Q: The target is Universal stress protein F from Paracoccaceae: MFTNILVAVDPLHEAGQERALATARKLAHDTYAEITALTVLEPVPAHLSESLAHEAKVEAADKAAKALRQQIGKGSEIRVIVRHGRAAHEIIQYAKENGVDCIIVASHRPGFSDYLIGSTASRVVRHAPCSVIVLR

The starting nanobody is: QVQLQESGGGLVQPGGSLRLSCAASGFKFSRKVMYWVRQAPEKGLEWVSTIEPNGSKTYYKDSVKGRFTVSRDNAKNTLYLQMNSLKPEDAAQYYCATEELKYAVELYRGQGTQVTVSS

A: All structures and binding outcomes here are computed predictions, not measurements.

Q: With residues numbered sequentially along each chain, does the nanobody mutation E106D favour or disfavour binding?

A: It is predicted to do neither. This CDR3 glutamate only grazes target R69 and V80, and the shorter aspartate keeps the charge while grazing V80 alone, so little seems to be at stake. The starting design remains the template.

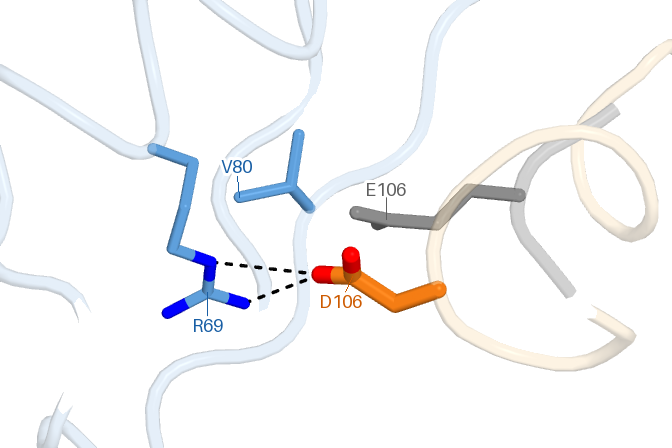
E106D near target R69 and V80, with the old side chain gray, the new one orange and target residues blue. In every panel, a dashed line is a polar contact in that particular model; the text counts only contacts that most of the models share.

Q: How would you describe the impact of K102D, E106D and L107F, all in CDR3?

A: Negligible, going by the prediction, so the template stays. Position 102 has no stable contact with either charge. D106 only brushes target R69, and F107 gives up leucine's faint contact with target R79 and V80.

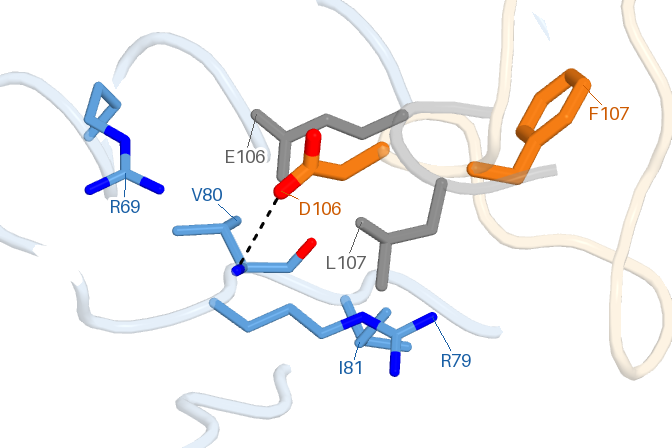
E106D and L107F with target R69, R79, V80 and I81.

Q: Could Y103P in CDR3 weaken the interaction?

A: Yes, it is predicted to, and it is dropped. The tyrosine only skims target V82 and H84. Proline removes the aromatic ring and restricts the backbone, which may distort the loop, but the variant cannot be placed reliably on the target, so that is conjecture.

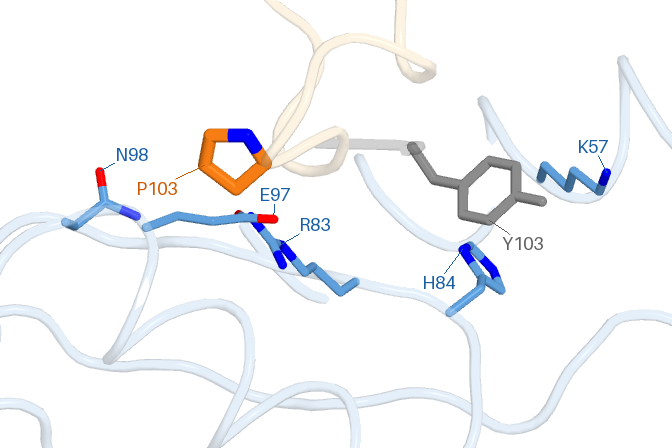
Y103P laid onto the earlier design's pose, with target K57, R83, H84, E97 and N98.

Q: Is the CDR3 combination K102D, Y103M and L107Y harmful or helpful to the complex?

A: Helpful, as modelled, and it becomes the template. D102 rests against target V82 and R83, where lysine had no lasting contact. M103 lies against target V58, and Y107 against target R79, which leucine hardly reached. The nanobody shifts: its Y35 gains a hydrogen bond to target H54 and its V105 meets target I81, while its Y59 loses a hydrogen bond to target E50. An acid plausibly suits the neighbourhood of R83 better than lysine, but K102D also appeared in a neutral trial, and no mutation can take sole credit.

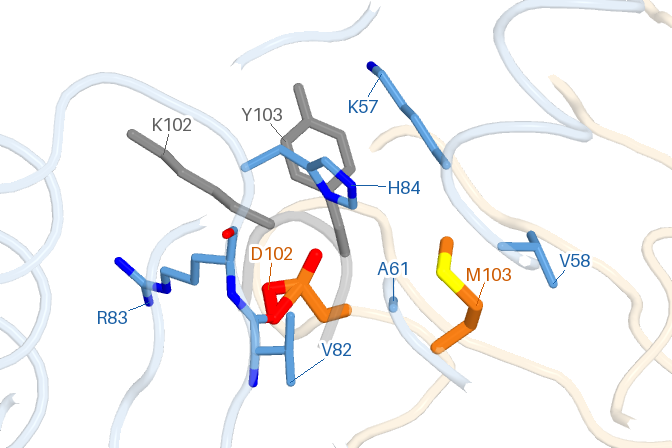
Y103M and K102D with target K57, V58, A61, V82, R83 and H84, the old binder laid onto the new pose.

Q: Y59A in CDR2, with V105A, E106G and Y107F in CDR3: keep or toss?

A: Toss; predicted binding worsens greatly. A59 still touches target E50 but loses H54. The CDR3 mutations give up packing against target I81 and R79 and the salt bridge from E106 to target R69. The pose moves, separating binder Y35 from target H54, and new contacts, including salt bridges to target E50 and R83, apparently fail to compensate. The blame cannot be assigned to any one mutation.

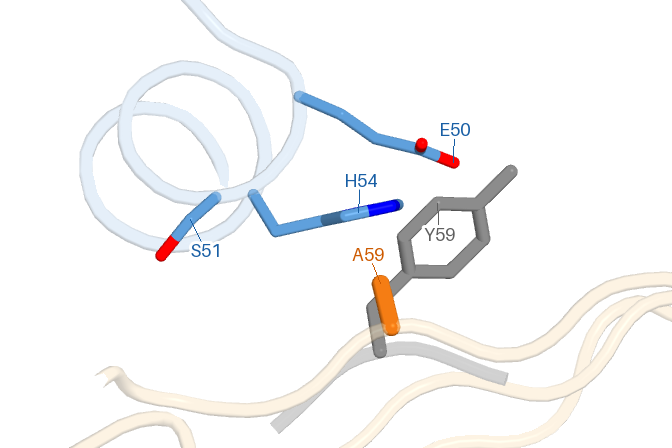
Y59A with target E50, S51 and H54.

Q: Comment on whether Y107F alone favours or disfavours binding.

A: It disfavours predicted binding, so Y107 stays. Without the hydroxyl, the ring leaves target R79 and only grazes R69 and S76, while binder V105 loses target I81. The hydroxyl may help seat the loop in this template.

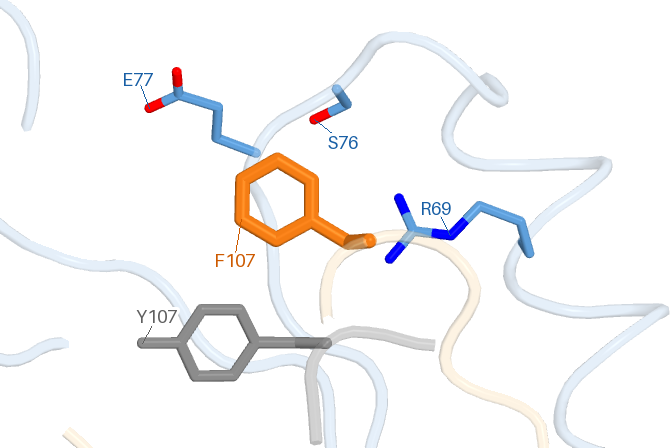
Y107F with target R69, S76 and E77, the old binder laid onto the new pose.

Q: What is the impact of L101P, D102A, V105D and E106D in CDR3?

A: Negative, the prediction suggests, and none is kept. D105 takes over the salt bridge to target R69 from position 106, and also touches target V80 and hydrogen-bonds to its backbone. A102 trades target V82 and R83 for I81, P101 makes only glancing contact, and binder Y35 loses its hydrogen bond to target H54. Relocating the acid seems to preserve the link to R69 without offsetting the other changes.

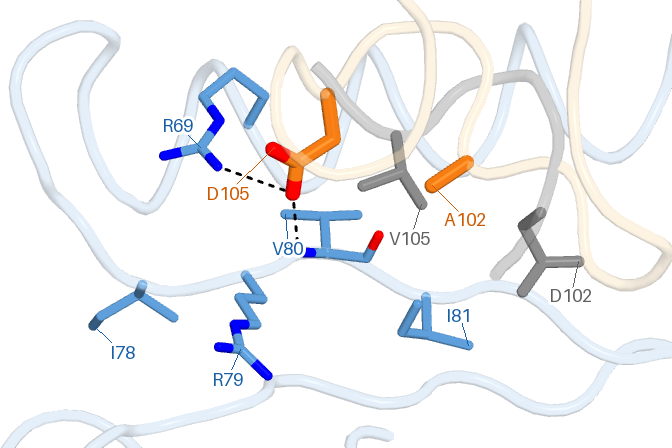
V105D and D102A with target R69 and I78 to I81, the old binder laid onto the new pose.

Q: Could D102G, V105D and E106D weaken the interaction?

A: Unlikely; it is expected to stay similar, and the template is unchanged. D105 again engages target R69 and V80 while D106 sits idle, and G102 only skims the target's strand. In a shifted pose, binder T50 replaces Y35 in hydrogen-bonding to target H54, and Y107 moves from target R79 to S76 and E77. Gains and losses may roughly cancel.

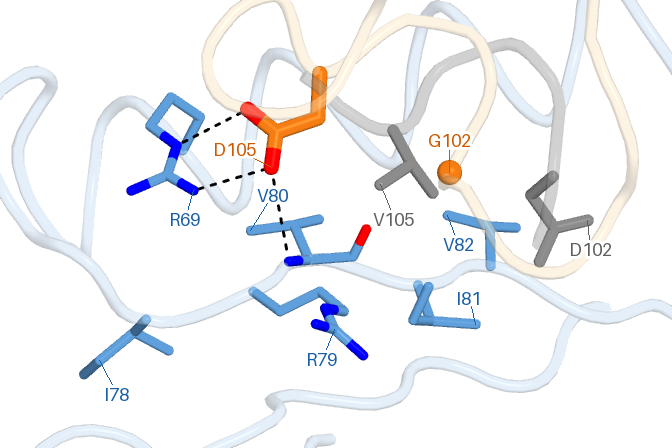
V105D and D102G with target R69 and I78 to V82, the old binder laid onto the new pose.

Q: Is Y59R in CDR2 harmful or helpful?

A: Harmful in the model, so tyrosine stays. Arginine still lies against target E50 and H54 and even adds a salt bridge to E50, but binder Y35 loses its hydrogen bond to H54. The aromatic ring may support the arrangement around that histidine better than a flexible, charged chain.

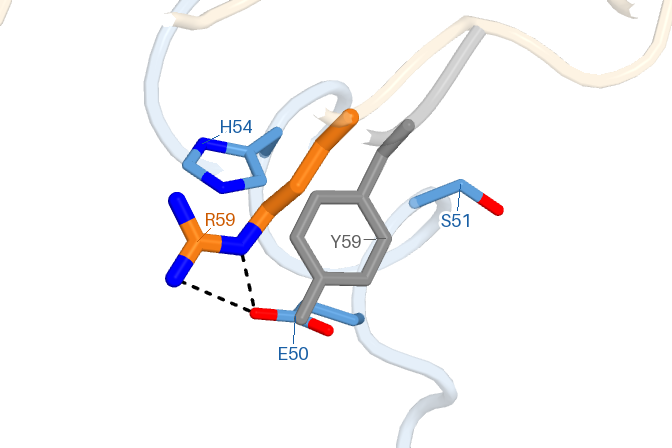
Y59R with target E50, S51 and H54.

Q: E100N in CDR3: keep or toss, binding-wise?

A: Keep; computed binding improves, making this the template. Glutamate hardly reaches target R83, whereas asparagine settles against it. Binder D102 picks up target I81 as V105 releases it, and E106 gains packing against target V80. Although an acid looks like the natural partner for arginine, the shorter, neutral amide may let the loop fit the strand better.

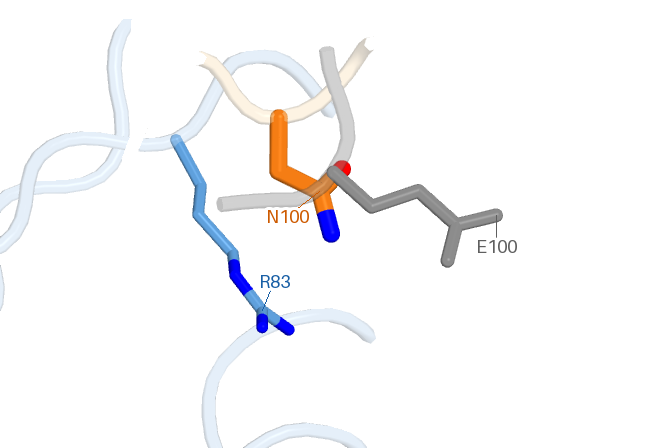
E100N with target R83.

Q: Does M103Y, restoring the original CDR3 residue, favour or disfavour binding?

A: It is predicted to disfavour binding and is set aside. Methionine has no persistent contact in this template, while tyrosine's backbone hydrogen-bonds to that of target V82. However, binder E52 comes close to target E50, and repulsion between these acids could outweigh the new bond.

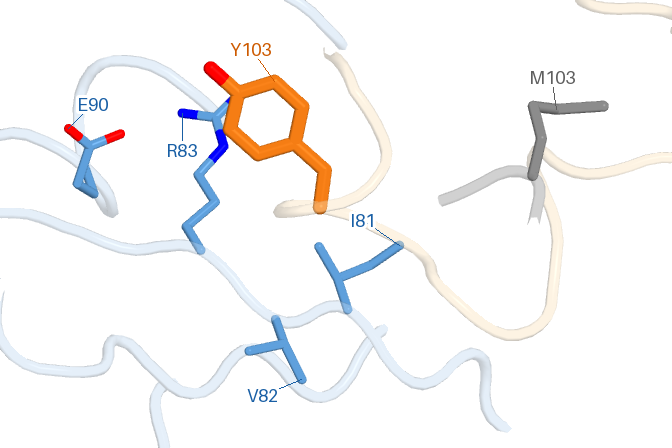
M103Y with target I81, V82, R83 and E90, the old binder laid onto the new pose.

Q: How would you describe the impact of E106T?

A: Negative, by the prediction, so E106 stays. The glutamate forms a salt bridge with target R69, lies against V80 and hydrogen-bonds to its backbone. Short, uncharged threonine does none of this, and new packing of binder A104 against V80 seems a poor substitute.

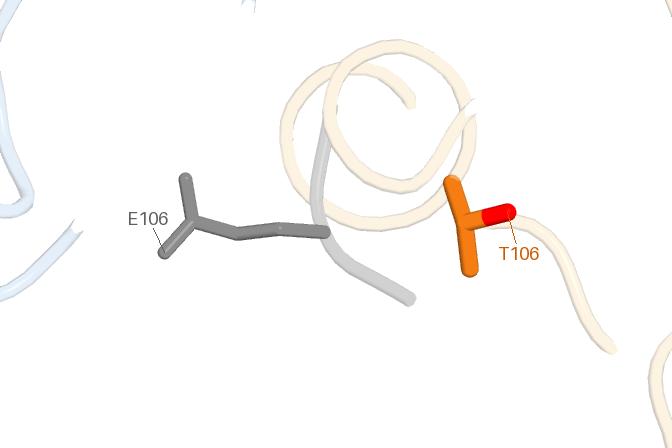
E106T, the old binder laid onto the new pose, with no target residue near enough to draw.

Q: Could M103Y, E106D and Y107F together weaken the interaction?

A: Yes, they are predicted to weaken it severely, and the template stands. D106 loses the hold on target R69 and V80, F107 loses target R79, and Y103 merely brushes target R83. The pose shifts, taking binder L45 off target V58 and D102 off target I81, and again bringing binder E52 near target E50. Lost loop contacts and charge repulsion probably both contribute.

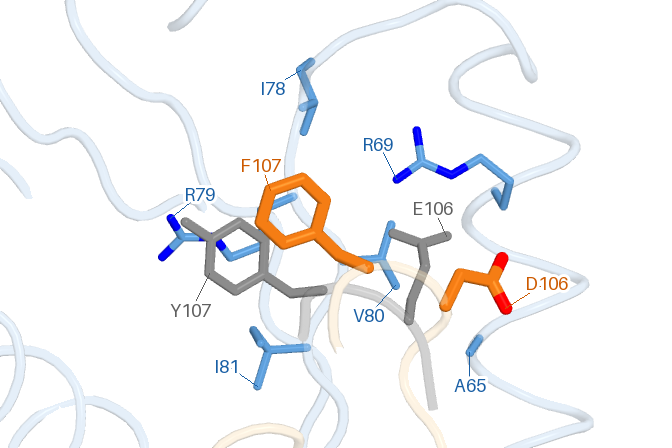
E106D and Y107F with target A65, R69 and I78 to I81.

Q: Are E99N, N100S and Y107W in CDR3 harmful or helpful?

A: Very harmful to modelled binding, so they are discarded. Position 99 loses its backbone hydrogen bond to target K57, the smaller S100 only grazes target V82 and R83, and bulky W107 fails to replace tyrosine against target R79. Binder Y35 also loses its bond to target H54. The individual costs cannot be separated.

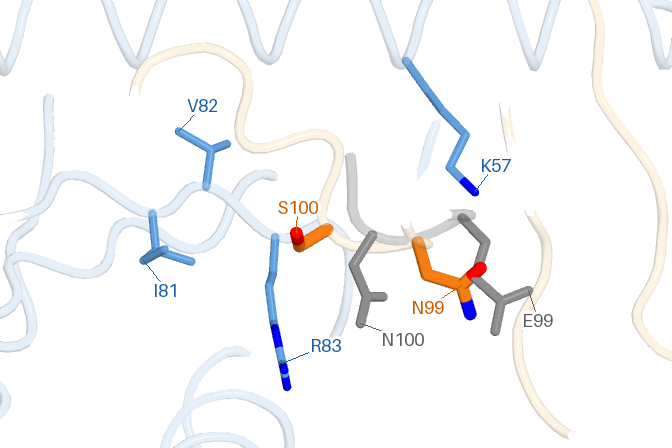
N100S and E99N with target K57, I81, V82 and R83.

Q: V33A in CDR1, with M103Y, E106D and Y107F: keep or toss?

A: Keep; predicted binding improves, and all four enter the template. D106 retains glutamate's salt bridge to target R69, along with its packing and backbone hydrogen bond at V80. Y103 only skims target R79 and N98, and F107 loses the packing against R79. The same CDR3 mutations fared far worse without V33A, so alanine makes the difference in this combination. Neither residue at 33 has a stable target contact, leaving the cause unclear; perhaps the smaller one gives CDR3 room to settle.

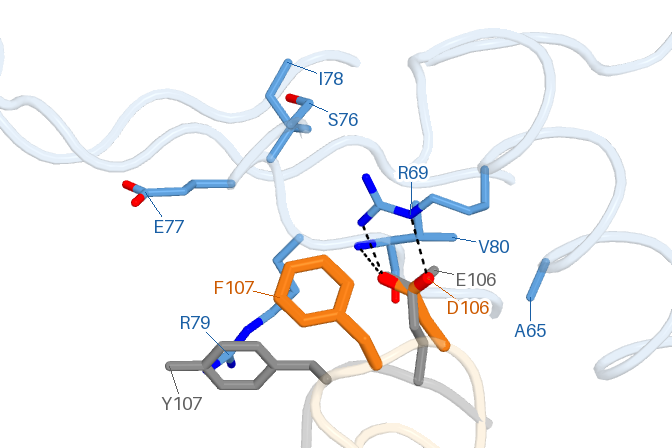
E106D and Y107F with target A65, R69 and S76 to V80.

Q: Comment on whether Y35H in CDR1, with L101W, D106N and Y108F in CDR3, favours or disfavours binding.

A: It strongly disfavours predicted binding and is not kept. H35 loses tyrosine's contacts with target H54 and V58, and W101 keeps target V58 but loses K57. Neutral N106 gives up target V80 and the salt bridge to R69, while position 108 stays out of contact. As the pose moves, binder E99 loses its bond to target K57, and N100 and D102 lose their packing and salt bridge, respectively, with target R83. The damage appears widely spread.

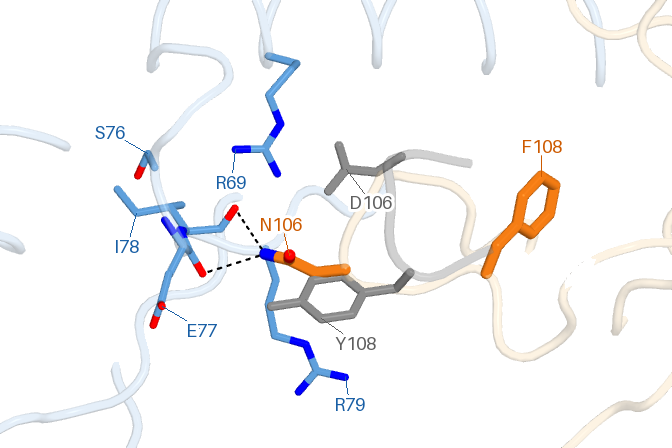
D106N and Y108F with target R69 and S76 to R79, the old binder laid onto the new pose.

Q: Which design comes out best overall?

A: The one carrying V33A, E100N, K102D, E106D and L107F, with position 103 back at tyrosine. It is predicted to bind far better than the start, through a confidently modelled interface: QVQLQESGGGLVQPGGSLRLSCAASGFKFSRKAMYWVRQAPEKGLEWVSTIEPNGSKTYYKDSVKGRFTVSRDNAKNTLYLQMNSLKPEDAAQYYCATENLDYAVDFYRGQGTQVTVSS

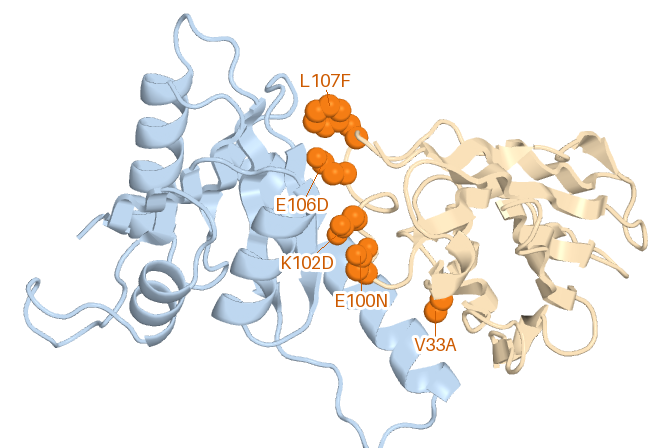
The whole final complex, with the target pale blue, the binder pale orange and side chains that differ from the start as orange spheres.

Q: What does this target want from a binder?

A: The predictions favour aromatic and aliphatic side chains along the target helix bearing H54 and V58. Binder Y35, V37, L45, W47, T50, Y59 and L101 cover it, with Y35 hydrogen-bonding to H54, and V105 meets target A61 and A65. Binder K61 pairs with target E55, while L45 and E99 make backbone hydrogen bonds to target D62 and K57.

Around the target's strand, they favour asparagine at 100 against R83, aspartate at 102 against I81 and R83, and an acid at 106 that reaches R69 and the V80 backbone. Either acid can serve, but aspartate at 106 makes those contacts only in a design with the small A33, where Y103 and F107 are also tolerated.

The predictions argue against proline at 103, arginine at 59, an uncharged residue at 106, and poses that bring binder E52 close to target E50. They also favour judging mutations in context, since a residue outside the interface can reverse the effect of changes within it.